Mutating a Minibinder Against the Lysine N-Acyltransferase MbtK

The target is the lysine N-acyltransferase MbtK from a Chloroflexia bacterium.

Target sequence: MTRRFNDVPDVQFRKLEEADLPVLKAWLEDPDVAPWYGSDSTDLDALRAEYGDKIRGERRDHSFIIQIDGEDAGYIQCYVIDDHPDYARQIRVDPGAVGIDLFIGEPSARNRGYGAAVIRAFLEQIVFGKLDATVAIIAPEPGNARAIRAYEKVGFVWQKTVHVVDEESPANTGDEYVMRLTREGFRSRDYVS

Starting binder sequence: MADDKVIYDFSDFSGLSLDELAELLIELALAFGEARLKVDDEEIMKKIFSAMKELAEENGMVVVLEQFKDADGNPYFVITVYPKNQ

Co-folded model of the target and the binder:
Amino acid sequence: MTRRFNDVPDVQFRKLEEADLPVLKAWLEDPDVAPWYGSDSTDLDALRAEYGDKIRGERRDHSFIIQIDGEDAGYIQCYVIDDHPDYARQIRVDPGAVGIDLFIGEPSARNRGYGAAVIRAFLEQIVFGKLDATVAIIAPEPGNARAIRAYEKVGFVWQKTVHVVDEESPANTGDEYVMRLTREGFRSRDYVS
Amino acid sequence: MADDKVIYDFSDFSGLSLDELAELLIELALAFGEARLKVDDEEIMKKIFSAMKELAEENGMVVVLEQFKDADGNPYFVITVYPKNQ
């Protein structure tokens, strides 16, 4: 029987920097990450082009390194879905909703049950905190049962499955298991970790 | 407007193959802005959803799968298709 309170991680988020791109490349090329978090290219110049605006803070797209117990462990981002009108028209969610995408990149941090703790911390500190959003959306691939279960523990509820098409970024084409959580629902929940 | 009032029932299309039904739903969505199909059987739903995804990509359409319960608590599925630029 595992003592969960002794295993609760300290989760922090720091802004993505250009110096992080080599480790991001390594994570995205990991065979345990690539099937669930696709990229059209993991070449460093392609990553610099893709993530540059986010690194410079030029959009309401926000990218972070996940730090678990002081160590860089993964990647998380959020964005106002309405700022991406082609995507927004496809998934048809609440106005002002903030979308979240993440993965745990470090092998030693994967499969430790940290997913729920990471998402809970991100919602508290960033999405419902700094951004003052009212609705969060997370949309894993339907076959990603581990991620779906982690998001259910946080309070996300499946709304629909949408087959999204993105001709400009084919890695983003695919089935999205759209899950939703309101700020009120998040703050009123009793959590069992 | 065709919000959720016009839902076609799978049982009304006997005689069509699942591919023919998927093509018809695309035509209905082009004509009316969207098409919605109610399906009670999960295995049939999966086949239709799979066929719809292929056609939707070719036609600039979005395919959505939802699950509901009727008044008696029995589950049923709704597949919706609409133009992605709507």

All structures and binding outcomes described here are computed predictions, and none comes from an experiment.

The first mutant is Y82F/K84P. Binder Y82, in strand 3, hydrogen-bonds to the backbone of target Q90 and rests against R92, while binder K84, in a loop, touches target Q90 and forms a salt bridge with E167. If Y82F/K84P is introduced, binding is predicted to weaken. F82 packs against Q90 and R92 without the hydrogen bond, and P84 keeps the Q90 contact and makes a backbone hydrogen bond to target R89. Losing the salt bridge may be the cost, although the two mutations cannot be separated here. The starting design remains the current lead.

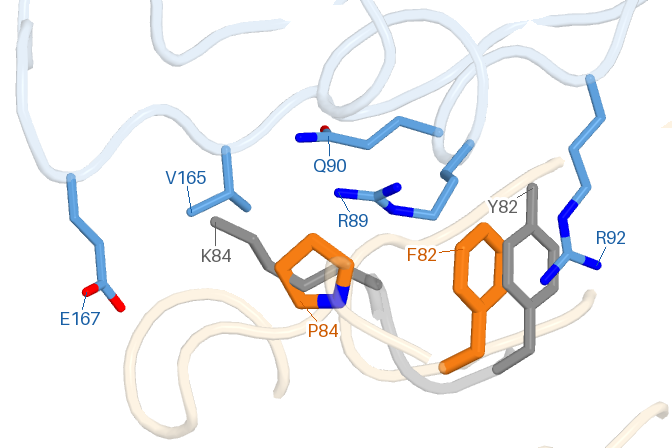
Y82F/K84P beside target R89, Q90, R92 and E167, with old side chains in gray, new ones in orange and target residues in blue. The close-ups each come from a single predicted structure, whose polar contacts are dashed; the text follows the consensus of the predictions, so the two can differ.

F49R/K53H alters helix 2, where binder F49 lies against target T161, and binder K53 touches target H163 and pairs with D175. The mutant is likely a far poorer binder than the current lead, and the model cannot place it reliably on the target. Giving up an aromatic contact and a dependable positive charge together is a plausible cause.

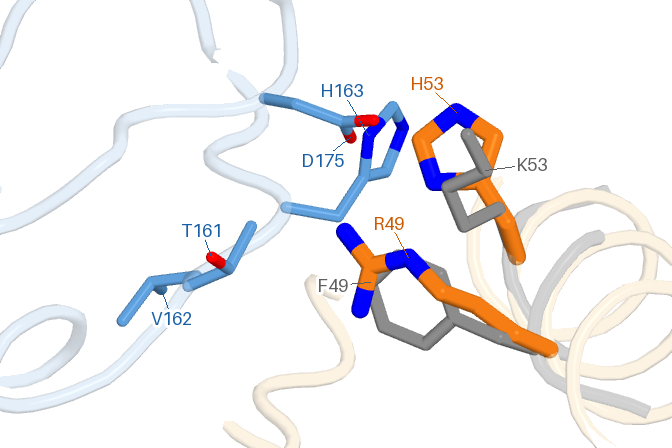
F49R/K53H overlaid on the lead's pose, near target T161, H163 and D175.

F32A/F68P/Y82F combines the removal of the Y82 hydroxyl with mutations at binder F32, in helix 1, and F68, in a loop, neither of which has a lasting target contact. If these are applied, predicted binding goes up. A32 and P68 also stay clear of the target, while F82 packs against target Q90 and R92. The contacts do not explain the gain, which might arise within the binder's own fold. This mutant becomes the current lead.

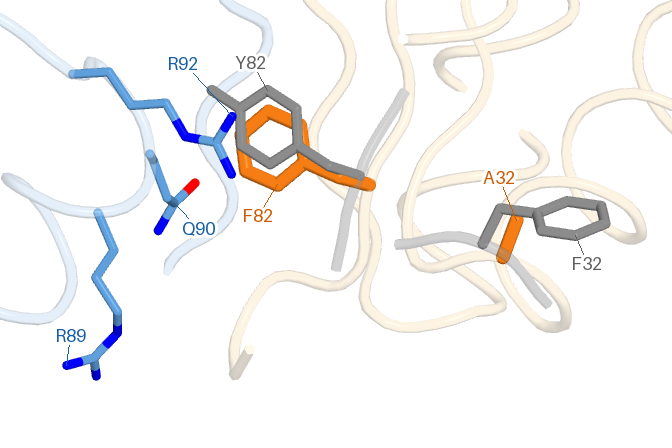
The F32A and Y82F mutations, shown with target R89, Q90 and R92.

Next comes E66K/K84G/Q86N. Binder E66, in strand 2, grazes target W158, Q159 and K160, and the binder's terminal Q86 brushes target R89 and R92. In the current lead, K84 lies against target Q90 and V165 and pairs with E167. If the three mutations are introduced, binding is expected to weaken sharply. No dependable complex emerges. Glycine cannot replace the lysine's packing or charge, and K66 may be repelled by target K160.

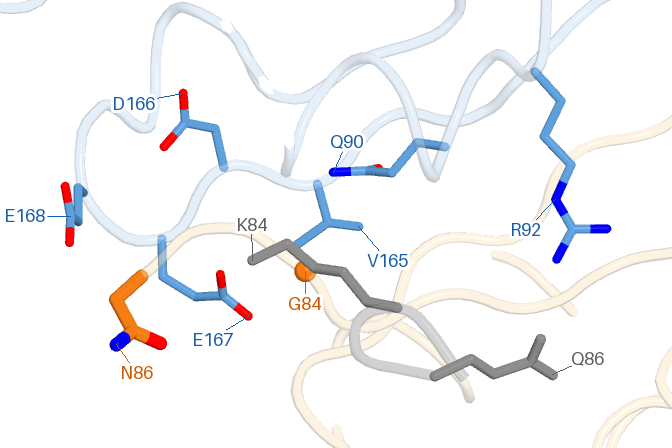
K84G and Q86N overlaid on the lead's pose, near target Q90, R92, V165 and E167.

E54K reverses a charge in binder helix 2, at a position with no consistent target contact. The mutant is predicted to be on par with the current lead. K54 does not engage the target either, which probably explains why its charge matters so little. The lead is unchanged.

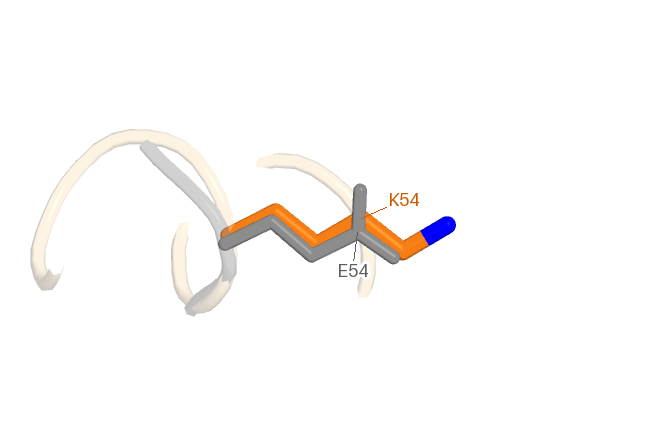
E54K, with no target residue near enough to be drawn.

V63E/L65F/Q67E changes strand 2 and the loop after it. Binder V63 and L65 form backbone hydrogen bonds with target H163 and T161, respectively, as neighboring strands do in a β-sheet, and binder Q67 rests on target W158. If these mutations are applied, predicted binding falls steeply. The position of the binder becomes uncertain. Although the hydrogen bonds belong to the backbone, side chains help hold a strand in shape, so new charges and a bulky ring could disturb the pairing.

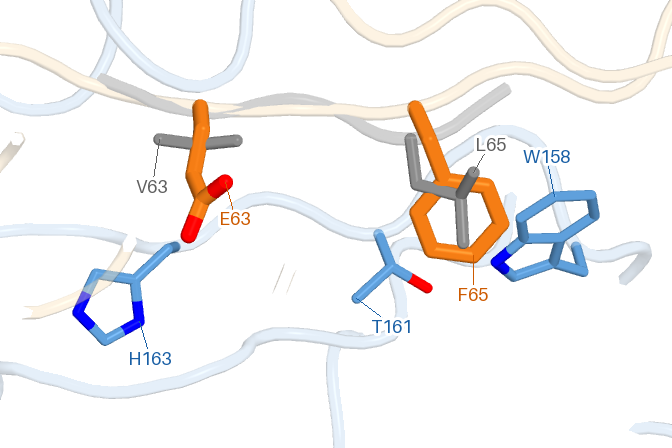
V63E and L65F overlaid on the lead's pose, near target W158, T161 and H163.

V64L lengthens a binder side chain in the same strand, where the valine packs against target K160 and V162. If V64L is introduced, modelled binding weakens. L64 still touches V162 but loses K160. Valine is compact and branches at its β-carbon, a shape that favors strands and seems to fit this spot better, so V64 stays.

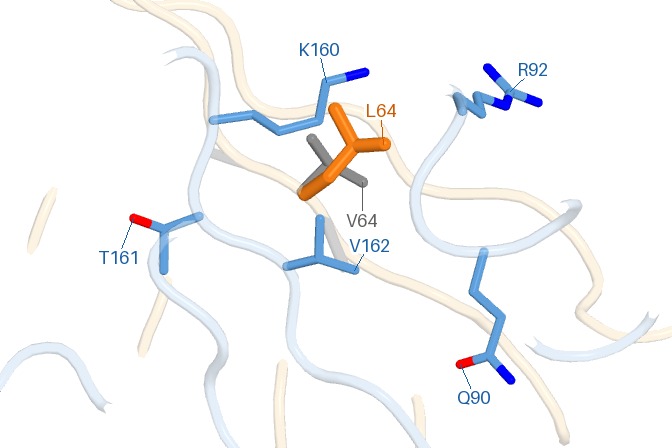
V64L among target residues including K160, T161 and V162.

L65T/K84N places small polar residues at two binder positions: L65, whose backbone pairs with target T161, and K84, which reaches target Q90, V165 and E167. The mutant is likely a much poorer binder than the current lead, with no convincing docked arrangement. Asparagine cannot form the salt bridge, and threonine may give the strand less hydrophobic support. Either or both could be responsible.

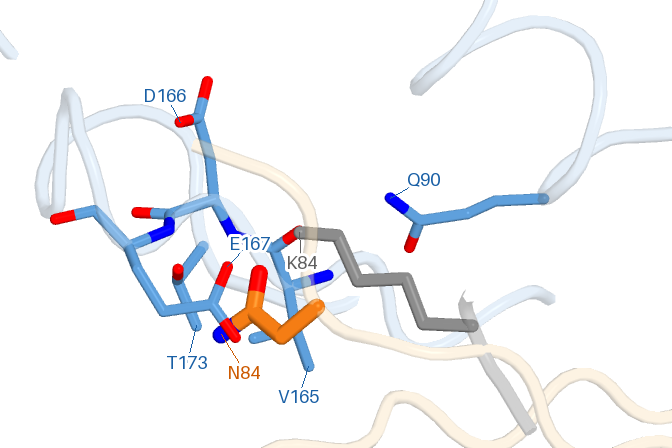
K84N overlaid on the lead's pose, near target Q90, V165 and E167.

K69R exchanges one basic residue for another in a binder loop, at a site with no regular target contact. If it is applied, predicted binding stays flat. R69 finds no partner either, so a conservative change here appears to offer nothing, and the lead keeps its lysine.

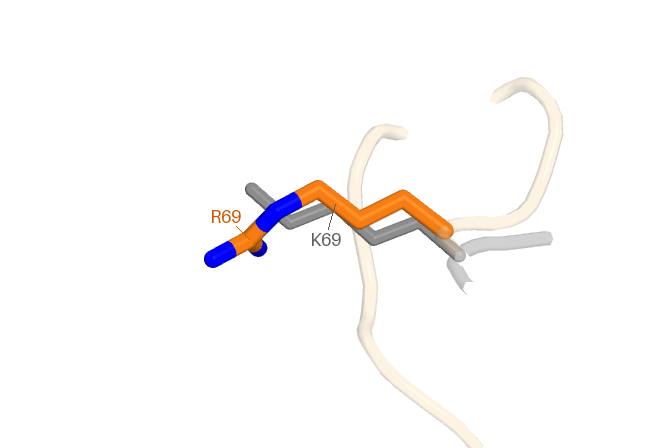
K69R, with no target residue within drawing range.

F49P/E57I returns to helix 2. Binder F49 packs against target T161, while binder E57 hydrogen-bonds to target H163 and touches T173. If this pair is introduced, binding is predicted to become far weaker. The model settles on no clear binding mode. Proline tends to break a helix, and isoleucine has no side-chain group to accept a hydrogen bond, so both mutations are suspect.

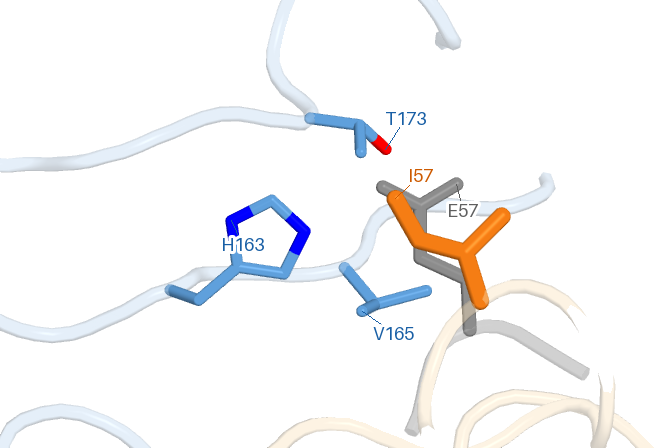
E57I overlaid on the lead's pose, near target H163, V165 and T173.

V63L/Q67E/K84S involves binder V63, paired with the backbone of target H163, binder Q67, lying on target W158, and binder K84, the partner of target E167. The mutant is expected to bind far more poorly than the current lead. Its placement is unreliable, so new contacts cannot be read. Every mutant so far without a positive charge at 84 has lost ground, which suggests a role for that charge, though each carries other mutations too.

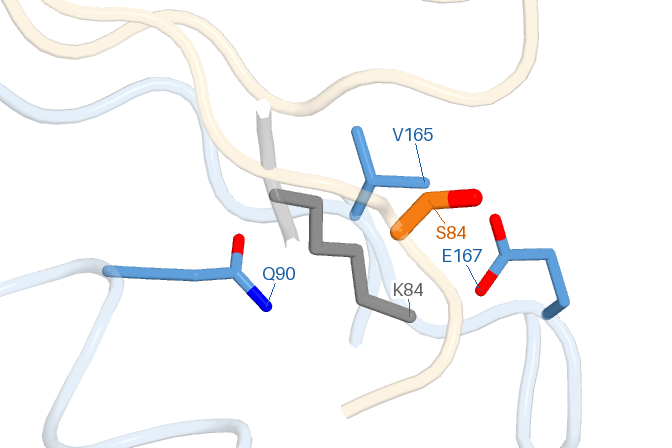
K84S overlaid on the lead's pose, near target Q90, V165 and E167.

F82Y restores the original tyrosine where binder F82 packs against target Q90 and R92. If it is applied, computed binding stays about level. Y82 regains its hydrogen bond to the Q90 backbone, and binder K84 adds one to the backbone of target V165, without evident benefit. Either ring seems to serve, which points to K84P as the cause of the first mutant's loss, and to F32A, F68P or both as the source of the gain that came with them. The lead keeps F82.

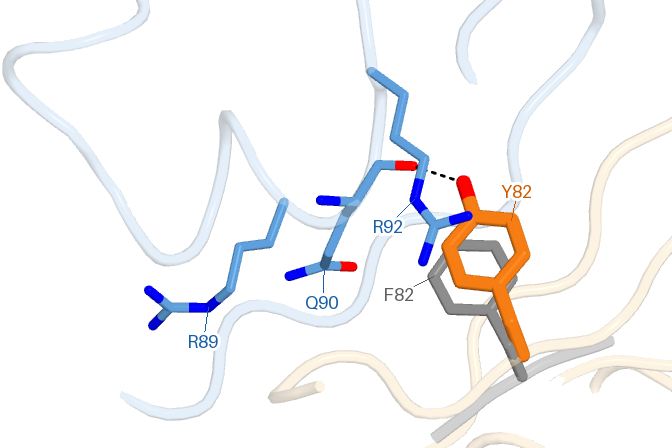
F82Y beside target R89, Q90 and R92.

G15D/F49W pairs a mutation at binder G15, a loop residue without steady target contact, with a larger ring at F49, which lies on target T161. If the two are introduced, binding is predicted to improve. W49 spreads across target T161, V162, H163 and D175, binder E66 now packs against target K160, and D15 makes no lasting contact. The broader indole ring is the more obvious explanation, but G15D may contribute indirectly. Both mutations enter the current lead.

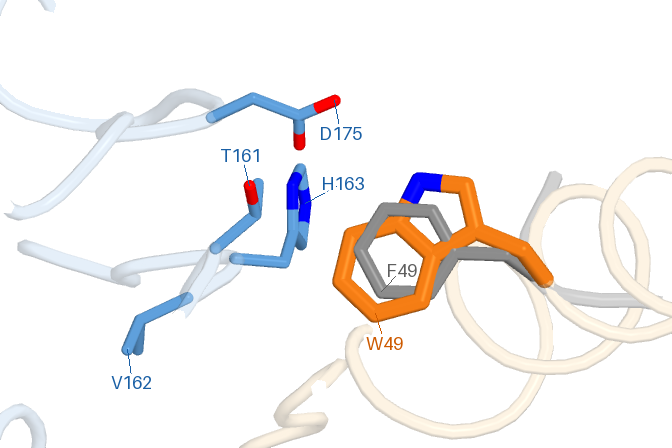
F49W beside target T161, V162, H163 and D175.

K84R keeps the positive charge where binder K84 touches target Q90 and pairs with E167. The mutant is likely to bind about as well as the current lead. R84 preserves both interactions and adds a salt bridge to target D86. A long basic side chain of either kind appears sufficient, and the extra pairing may gain little because charges give up bound water to make it. K84 is retained.

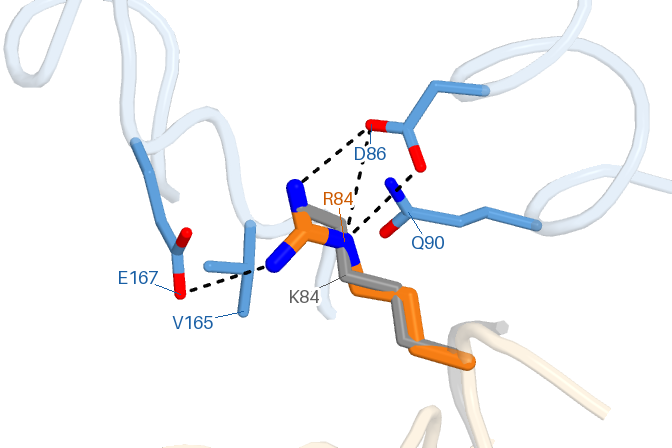
K84R beside target D86, Q90, V165 and E167.

M52R puts a charge on binder helix 2, where the methionine has no stable contact with the target. If it is applied, predicted binding goes up. R52 lies against target H163 and forms a salt bridge with D175, taking over that role from binder K53. Binder A56 also comes to touch H163, while W49 loses its contact there. Arginine at 52 seems well placed to combine packing on the histidine with charge pairing, and the mutant becomes the current lead.

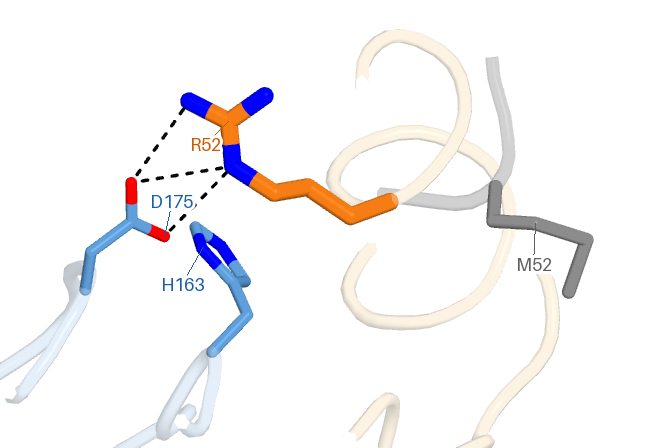
M52R beside target H163 and D175.

R52V replaces this binder arginine, which meets target H163 and D175, with a short hydrophobic residue. If R52V is introduced, binding is expected to weaken. V52 makes no steady contact. Binder K53 resumes its salt bridge with D175, and W49 and E57 pack against H163, but A56 loses H163 and E66 loses target K160. The rearrangement evidently falls short of what the arginine provides, so R52 stays.

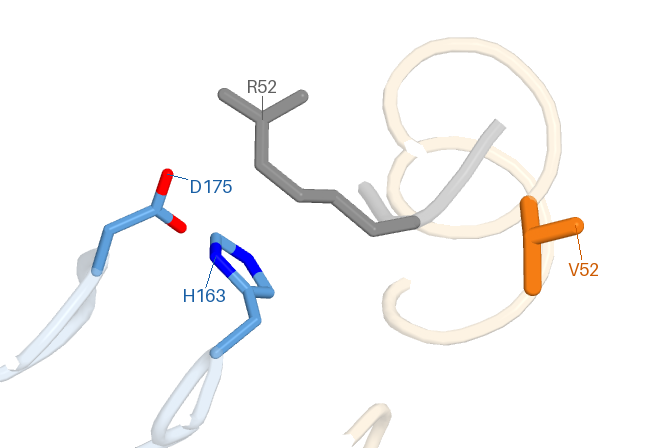
R52V beside target H163 and D175.

V64R/F82V changes binder V64, which sits against target K160 and V162, and binder F82, which sits against target Q90 and R92. The mutant is likely a far poorer binder than the current lead, and no trustworthy complex is found. R64 would bring bulk and a positive charge next to K160, at a site where even leucine fares worse than valine, while V82 gives up the aromatic ring. Their separate effects are unknown.

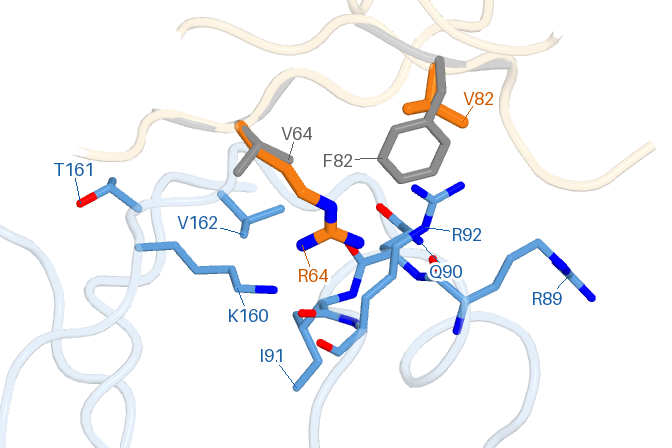
V64R/F82V overlaid on the lead's pose, near target Q90, R92, K160 and V162.

The best design overall carries G15D/F32A/F49W/M52R/F68P/Y82F. It is predicted to bind far better than the starting design, and its interface is modelled with confidence.

Final binder sequence: MADDKVIYDFSDFSDLSLDELAELLIELALAAGEARLKVDDEEIMKKIWSARKELAEENGMVVVLEQPKDADGNPYFVITVFPKNQ

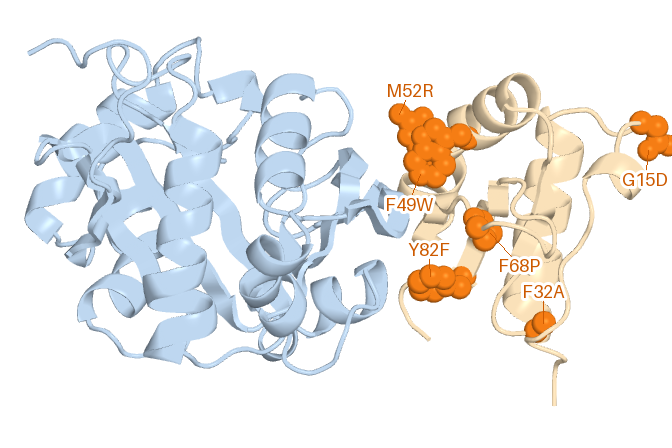
The whole final complex, with the target in pale blue, the binder in pale orange and side chains that differ from the start as orange spheres.

The predictions favor a binder that pairs a strand with target T161 and H163. Binder V63 and L65 supply the backbone hydrogen bonds, compact V64 fits against target K160 and V162, and E66 and Q67 cover target K160 and W158. Alongside, helix 2 does best with a large aromatic residue at 49, over target T161, and an arginine at 52, reaching target H163 and D175. Binder K53 and A56 also pack against H163, and E57 hydrogen-bonds to it.

Around target Q90 and R92, the models favor phenylalanine or tyrosine at binder position 82, supported by V62 against Q90 and by the salt bridge from binder E34 to R92, neither of which is varied here. Position 84 appears to need lysine or arginine near target E167, although that salt bridge is not evident in the final model. The predictions argue against a longer side chain at 64 or a short hydrophobic one at 52. Less certainly, because the mutations come in combination, they also discourage new charges along strand 2, arginine or proline at 49, and uncharged residues at 84.